# Fitting a helical minibinder to an RHS repeat protein

This site asks a binder to cover a broad patch of hydrophobic and aromatic side chains, mostly on β-strands, while accommodating the charged groups among them. Burying nonpolar surface is generally favorable, but burying a charge without a partner is costly.

The target is an RHS repeat domain-containing protein from Eubacteriales, possibly a single domain of it: RNDRLRKEISPYGYEPESDDGAGVSYTYDSRGNRIRTTNALGEVVQELSYNLRNQPVIQEDTFGNRTELSYELDGKIKDVRRLGNGNRNHQRTLQQYEYNARGQITGVVDGNQNPISYDVDSWGRITGIGFADGVKEGYEYTPAGQVSRTIDGNGNAVQYRYNSLGKVSERTDQLGF

The starting binder, 63 residues long, meets it with helices 2 and 3: SDEVEELRRLAPPPDDPEFRRKFRQRLAIAEVMAETGGPSSKRALRAILALIRAILIIFLANS

Backbone model:
Amino acid sequence: RNDRLRKEISPYGYEPESDDGAGVSYTYDSRGNRIRTTNALGEVVQELSYNLRNQPVIQEDTFGNRTELSYELDGKIKDVRRLGNGNRNHQRTLQQYEYNARGQITGVVDGNQNPISYDVDSWGRITGIGFADGVKEGYEYTPAGQVSRTIDGNGNAVQYRYNSLGKVSERTDQLGF
Amino acid sequence: SDEVEELRRLAPPPDDPEFRRKFRQRLAIAEVMAETGGPSSKRALRAILALIRAILIIFLANS
Repeated sequence: RNDRLRKEISPYGYEPESDDGAGVSYTYDSRGNRIRTTNALGEVVQELSYNLRNQPVIQEDTFGNRTELSYELDGKIKDVRRLGNGNRNHQRTLQQYEYNARGQITGVVDGNQNPISYDVDSWGRITGIGFADGVKEGYEYTPAGQVSRTIDGNGNAVQYRYNSLGKVSERTDQLGF
Repeated sequence: SDEVEELRRLAPPPDDPEFRRKFRQRLAIAEVMAETGGPSSKRALRAILALIRAILIIFLANS
């Protein structure tokens, strides 16, 4: 019958599975946070743990890969760390994020400590990418949101035009080729 | 390139219009970079992949 659907709404945390057509089931802690997702085959595909502010701090996938998240005081994610899933001490991969006053990401530092910066226009589009060596690349867009021009770190531009199917139909550099 | 195909294999954007717009803008840069090739294009693709992953992580953490 349909008693498995009722288990998805239980406030007491254990929901072994659902077969409601989507087949995905969820389990919640006593605070209402989703702590487990089970797919239609009965496999646990995600587990989450939370801090006292109900923000997810550890995510584990089907293969036991664990990701740890930390937060700034205002609730934005500060960094993400990949935890080892073996019994060996492990290399952690870090991503750290920087934001502008509007909350848009303007920087990412990857696990090798390589900073990447992003210029963002008032529509939220990426107009530039900056790299650790000082090189910056620029991007311009059509009204439809397609890249119309790229500008490399030396100022060399390539222009793109699109056909009615949205495919690049013409590509020209500064020399017209 | 493998980077462009990875971006395309990312889960479809949710019904959040702002997330969908951000995702498509980043993908547009990646598609152009895949056509030009070369070392600069590869670095830009990796930068866009890193940004898309950050946006997805933040979106999922807030869901």

Every structure and binding effect described here is computed rather than measured. Each mutant is compared with the template, the best design so far, and its swaps carry forward only where stated. Swaps are always in the binder.

## A28→V, E35→D and A47→L

The predicted effect on affinity is severely detrimental, and the mutant finds no reliable placement. Binder A28 and E35 only graze the target, whereas A47 nestles against target I116, I129 and F131, with a backbone hydrogen bond to Y118. Leucine may be too bulky there, though the swaps cannot be separated.

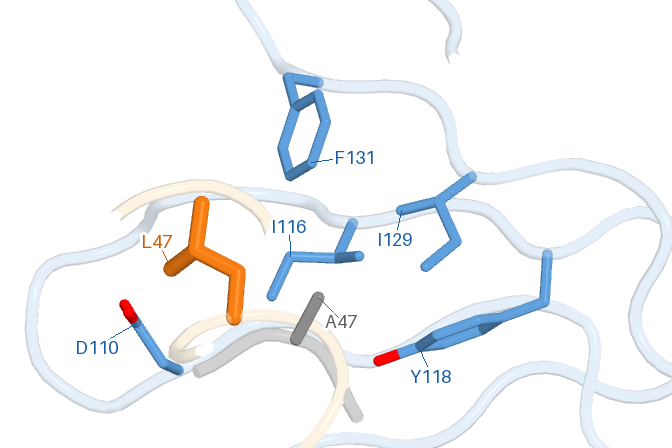
A47→L overlaid on the template's pose near target I116, Y118, I129 and F131, with the old side chain gray, the new orange and target residues blue. These views use one predicted model apiece and draw its polar contacts as dashes; some don't hold up in repeat predictions, and the text doesn't count them.

## A47→F and A61→V

Under these swaps, predicted affinity goes down. The binder shifts: F47 keeps target I116 but trades I129 and F131 for Q95, V108 and D110, while V61 meets L48 and P56. The large ring plausibly pushes helix 3 out of place.

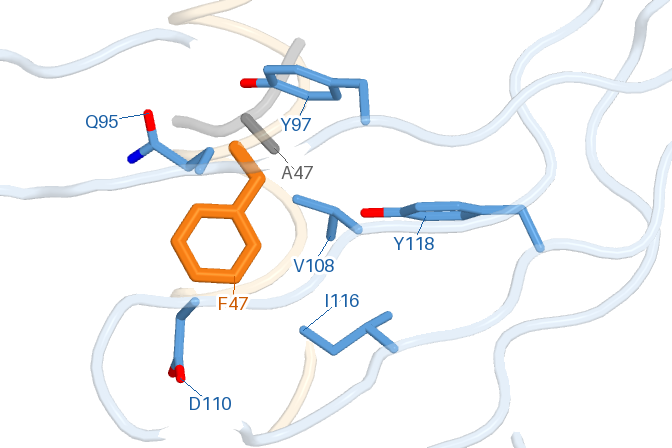
A47→F near target Q95, Y97, V108 and I116, with the old binder overlaid on the new pose.

## K22→Q and R26→L

Put simply, this pair is predicted to make the binder stick more tightly, and it becomes the template. Position 22 has no steady contact, and L26 loses arginine's hydrogen bond to the target G124 backbone. The benefit may be indirect: binder R21 now hydrogen-bonds to the W123 backbone, and T36 to Y160.

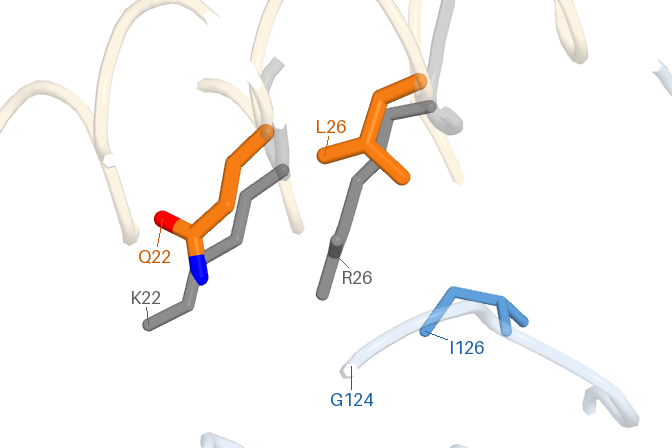
R26→L and K22→Q, with target G124 and I126.

## L26→R, V32→L and T36→E

The expected effect on affinity is beneficial, and all three swaps enter the template. R26 recovers its bond to target G124, and L32 covers V147 and Y160 as valine did. E36 keeps the Y160 hydrogen bond and adds a salt bridge to R171. That charge pairing probably helps, but it is not tested alone.

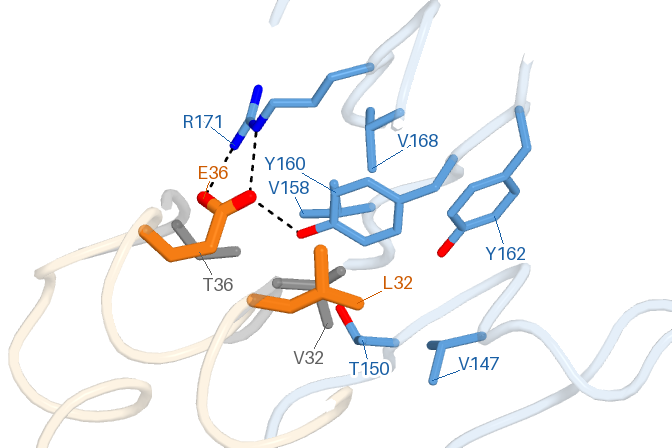
V32→L and T36→E near target V147, Y160 and R171.

## L32→Q and A47→P

Under these swaps, modelled affinity falls steeply, and the binder docks differently. Polar Q32 loses target Y160, while P47 leaves its hydrophobic niche for Q95 and V108. Proline lacks a backbone NH and may distort helix 3.

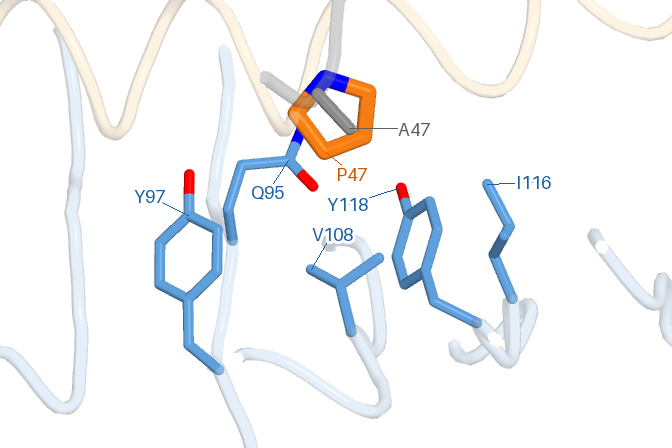
A47→P near target Q95, Y97 and V108, with the old binder overlaid on the new pose.

## S40→R and I57→D

This pair should leave the binder sticking about as before. R40 forms a salt bridge with target D152. D57 retains V80, pairs with R82 and hydrogen-bonds to Y97, while binder I58 loses I77. The cost of stripping water from charges may offset the new bonds.

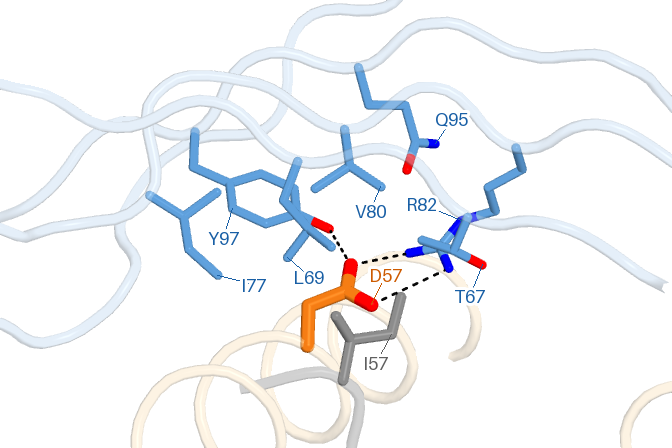
I57→D among target V80, R82 and Y97.

## Q25→S and A50→T

No real effect on affinity is expected. Serine is too short to keep glutamine's contact with target R125 and hydrogen bond to Y141, while T50 newly reaches V108. The changes may cancel, or both may matter little.

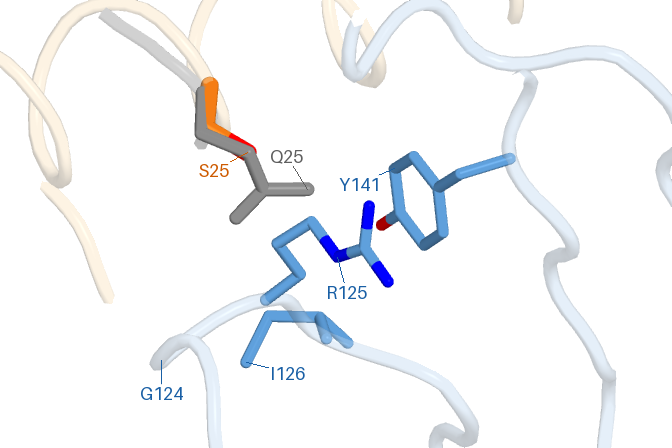
Q25→S beside target R125 and Y141.

## S40→N and A47→I

Under these swaps, predicted affinity drops sharply, and no dependable docking emerges. S40 only brushes target E137 and D152, so suspicion falls on branched isoleucine crowding the alanine niche. Every replacement of A47 has now displaced the binder or left its position uncertain, though always alongside other swaps.

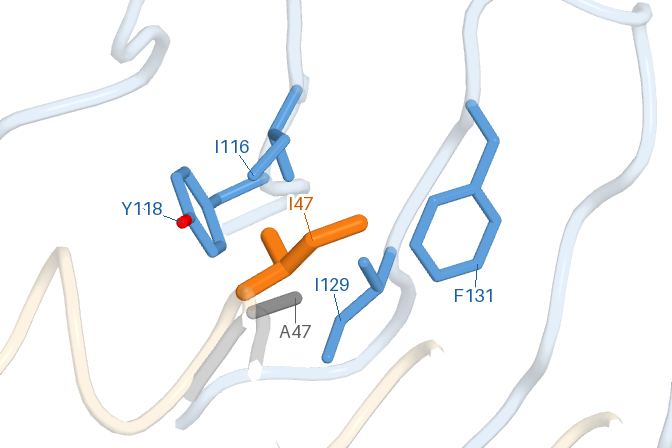
A47→I overlaid on the template's pose near target I116, Y118, I129 and F131.

## S40→R and A50→T

Put simply, the binder is predicted to hold on much as before. R40 pairs with target D152, and T50 touches V108. These added contacts bring no evident gain, perhaps because an exposed salt bridge competes with water.

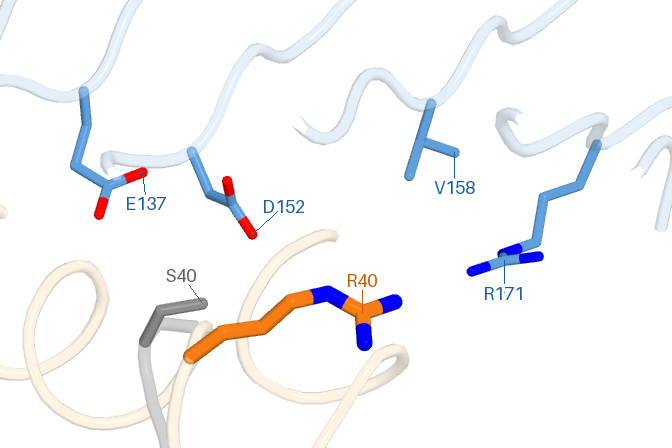
S40→R near target E137 and D152.

## R43→W, A44→K and I55→V

The computed effect on affinity is strongly detrimental. Binder R43 lies against target F131 and pairs with D133, whereas tryptophan loses the salt bridge and hardly reaches the ring. K44 gains a bridge to E137, and position 55 remains marginal. Losing arginine's combination of nonpolar reach and charge is a likely cause, though lysine could also crowd the interface.

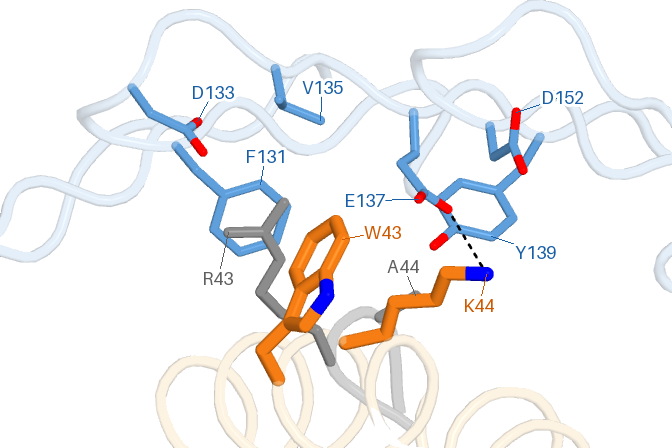
A44→K and R43→W near target F131, D133 and E137.

## Q22→T and L32→M

Under this pair, expected affinity declines. T22 stays peripheral and M32 keeps target V147 and Y160, but binder Q25 loses its hold on Y141. Flexible methionine may seat helix 2 less well, although the contacts leave the cause unclear.

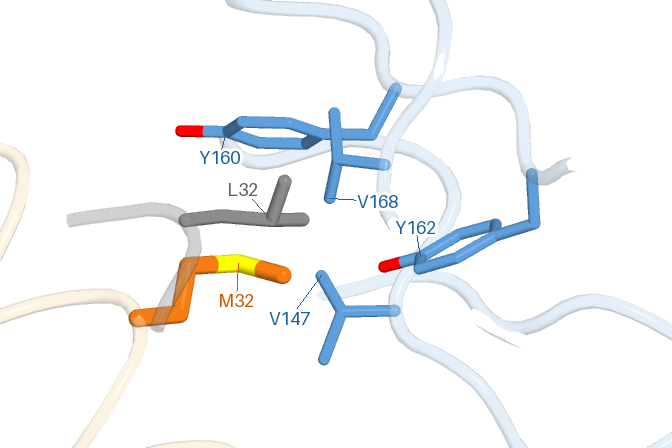
L32→M beside target V147 and Y160.

## F23→Y and I57→D

These swaps are predicted to tighten the binder's grip, and both join the template. D57 again keeps target V80 while engaging R82 and Y97, polar partners that isoleucine cannot bond with. Y23 makes no steady target contact. Since I57→D was neutral alongside S40→R, either that arginine masked a benefit or tyrosine helps indirectly.

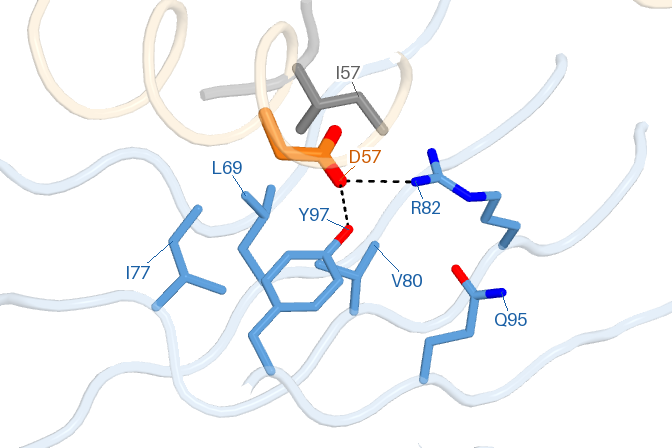
I57→D with target V80, R82 and Y97.

## S40→R, S41→A and L60→R

The predicted effect on affinity is heavily detrimental. The binder adopts another orientation, with R40 now at target F131 and D133 and A41 only skimming the surface. R60 abandons leucine's contacts with L48 and Q59. No single swap can be blamed for the rearrangement.

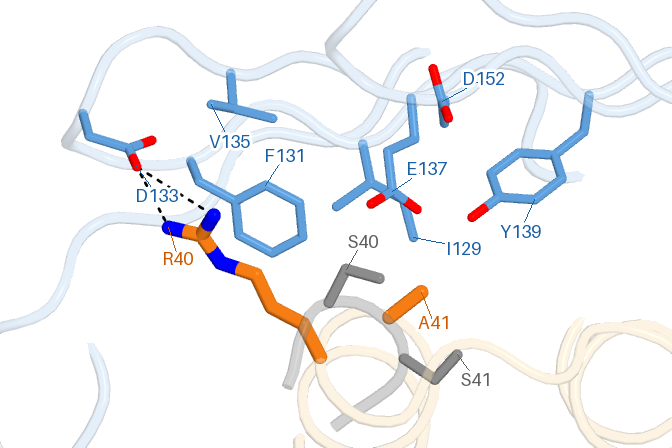
S40→R and S41→A near target F131, D133 and E137.

## I29→L and S40→R

Under these swaps, computed affinity goes down. L29 rests on target Y139 as isoleucine did, and R40 bridges to E137 and D152. The contacts do not explain the decline, a reminder that extra salt bridges guarantee nothing.

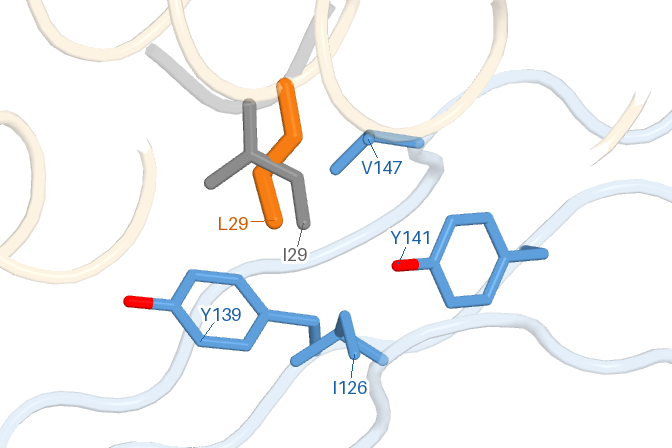
I29→L near target I126, Y139 and Y141.

## M33→L and I55→T

Put simply, the binder is expected to stick less tightly. L33 loses methionine's contact with target T150, T55 only brushes I105, and binder Q25 loses its Y141 hydrogen bond. Methionine's longer reach may matter, and threonine could also weaken helix 3.

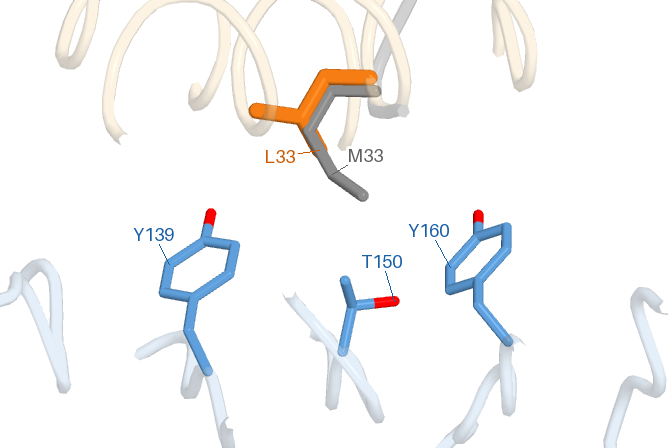
M33→L near target Y139 and T150.

## S40→R and A50→T

On the current template, the predicted effect on affinity is detrimental. R40 again pairs with target D152 and T50 meets V108, just as when this pair was neutral. The template has since gained Y23 and D57, so context may matter, but the contacts show no reason why.

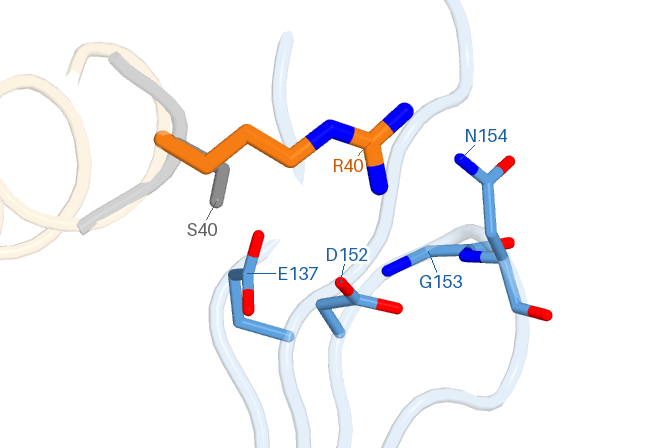
S40→R beside target E137 and D152.

## E36→Q and L60→R

Under this pair, predicted affinity holds steady. Q36 gives up the salt bridge to target R171 but keeps Y160, hydrogen-bonds to T150 and touches V158. R60 again loses L48 and Q59. Neither E36's charge nor L60's contacts appear indispensable, although gains could be hiding losses.

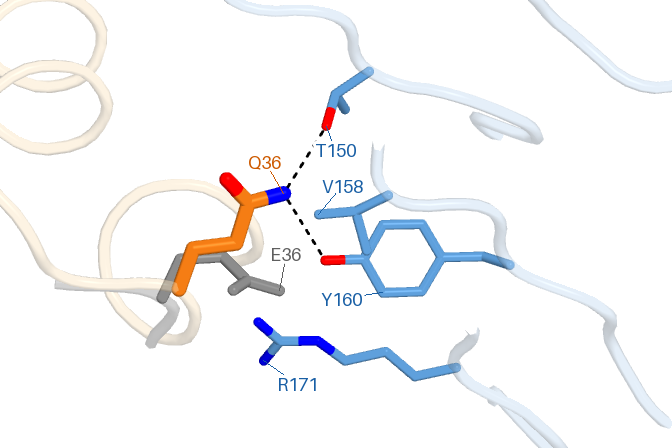
E36→Q among target T150, V158, Y160 and R171.

## L51→I and A54→V

These swaps are modelled to loosen the binder's hold. I51 keeps target I105, Y118 and I126, and V54 adds I105 to its Y97 contact. With those contacts intact, the cost may lie in β-branching, which suits helices less well than leucine or alanine does.

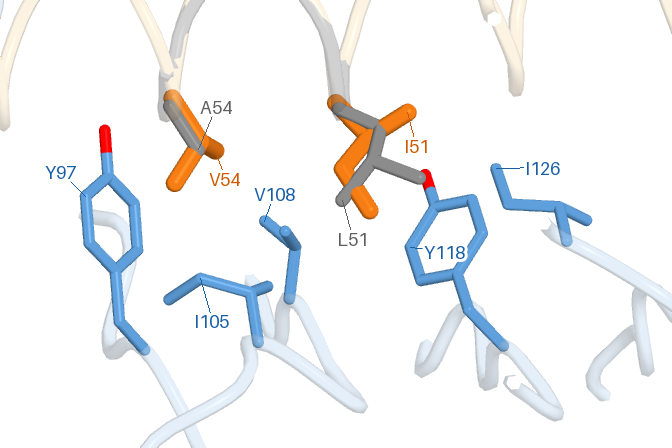
L51→I and A54→V near target Y97, I105, Y118 and I126.

## What this target wants

The best design carries K22→Q, F23→Y, V32→L, T36→E and I57→D. It is predicted to bind far better than the starting binder, with a confidently modelled interface.

Its sequence is: SDEVEELRRLAPPPDDPEFRRQYRQRLAIAELMAEEGGPSSKRALRAILALIRAILDIFLANS

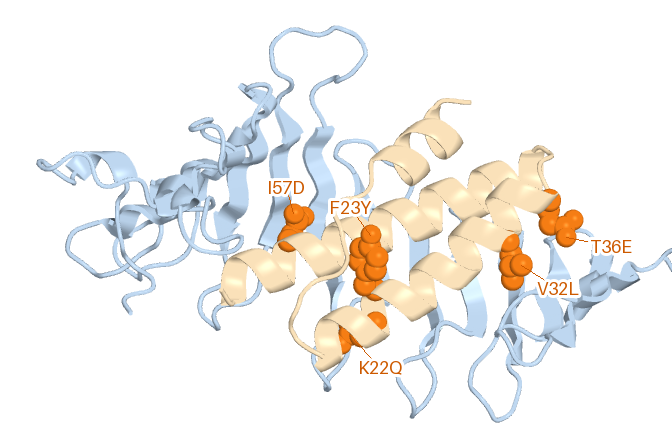
The final complex, with the target pale blue, the binder pale orange and side chains that differ from the start as orange spheres.

The predictions favor a closely fitted hydrophobic center. On binder helix 3, that means small alanines at 47 and 54, leucine at 51, and isoleucines at 48 and 58 against target I129 and I105. On helix 2, I29, L32 and M33 cover target Y139, V147, Y160 and T150.

Around that center, the predictions favor polar side chains with matching partners: binder R43 with target D133 and F131, D57 with R82 and Y97, and glutamate or glutamine at 36 with Y160. Binder R21, Q25 and R26 add hydrogen bonds, though the last two appear replaceable.

Above all, the models argue against bulk or proline at 47. They also discourage giving up R43 or adding β-branches at 51 and 54, and no mutant with arginine at 40 improves predicted binding. Because the swaps come in groups, each of these preferences remains an inference.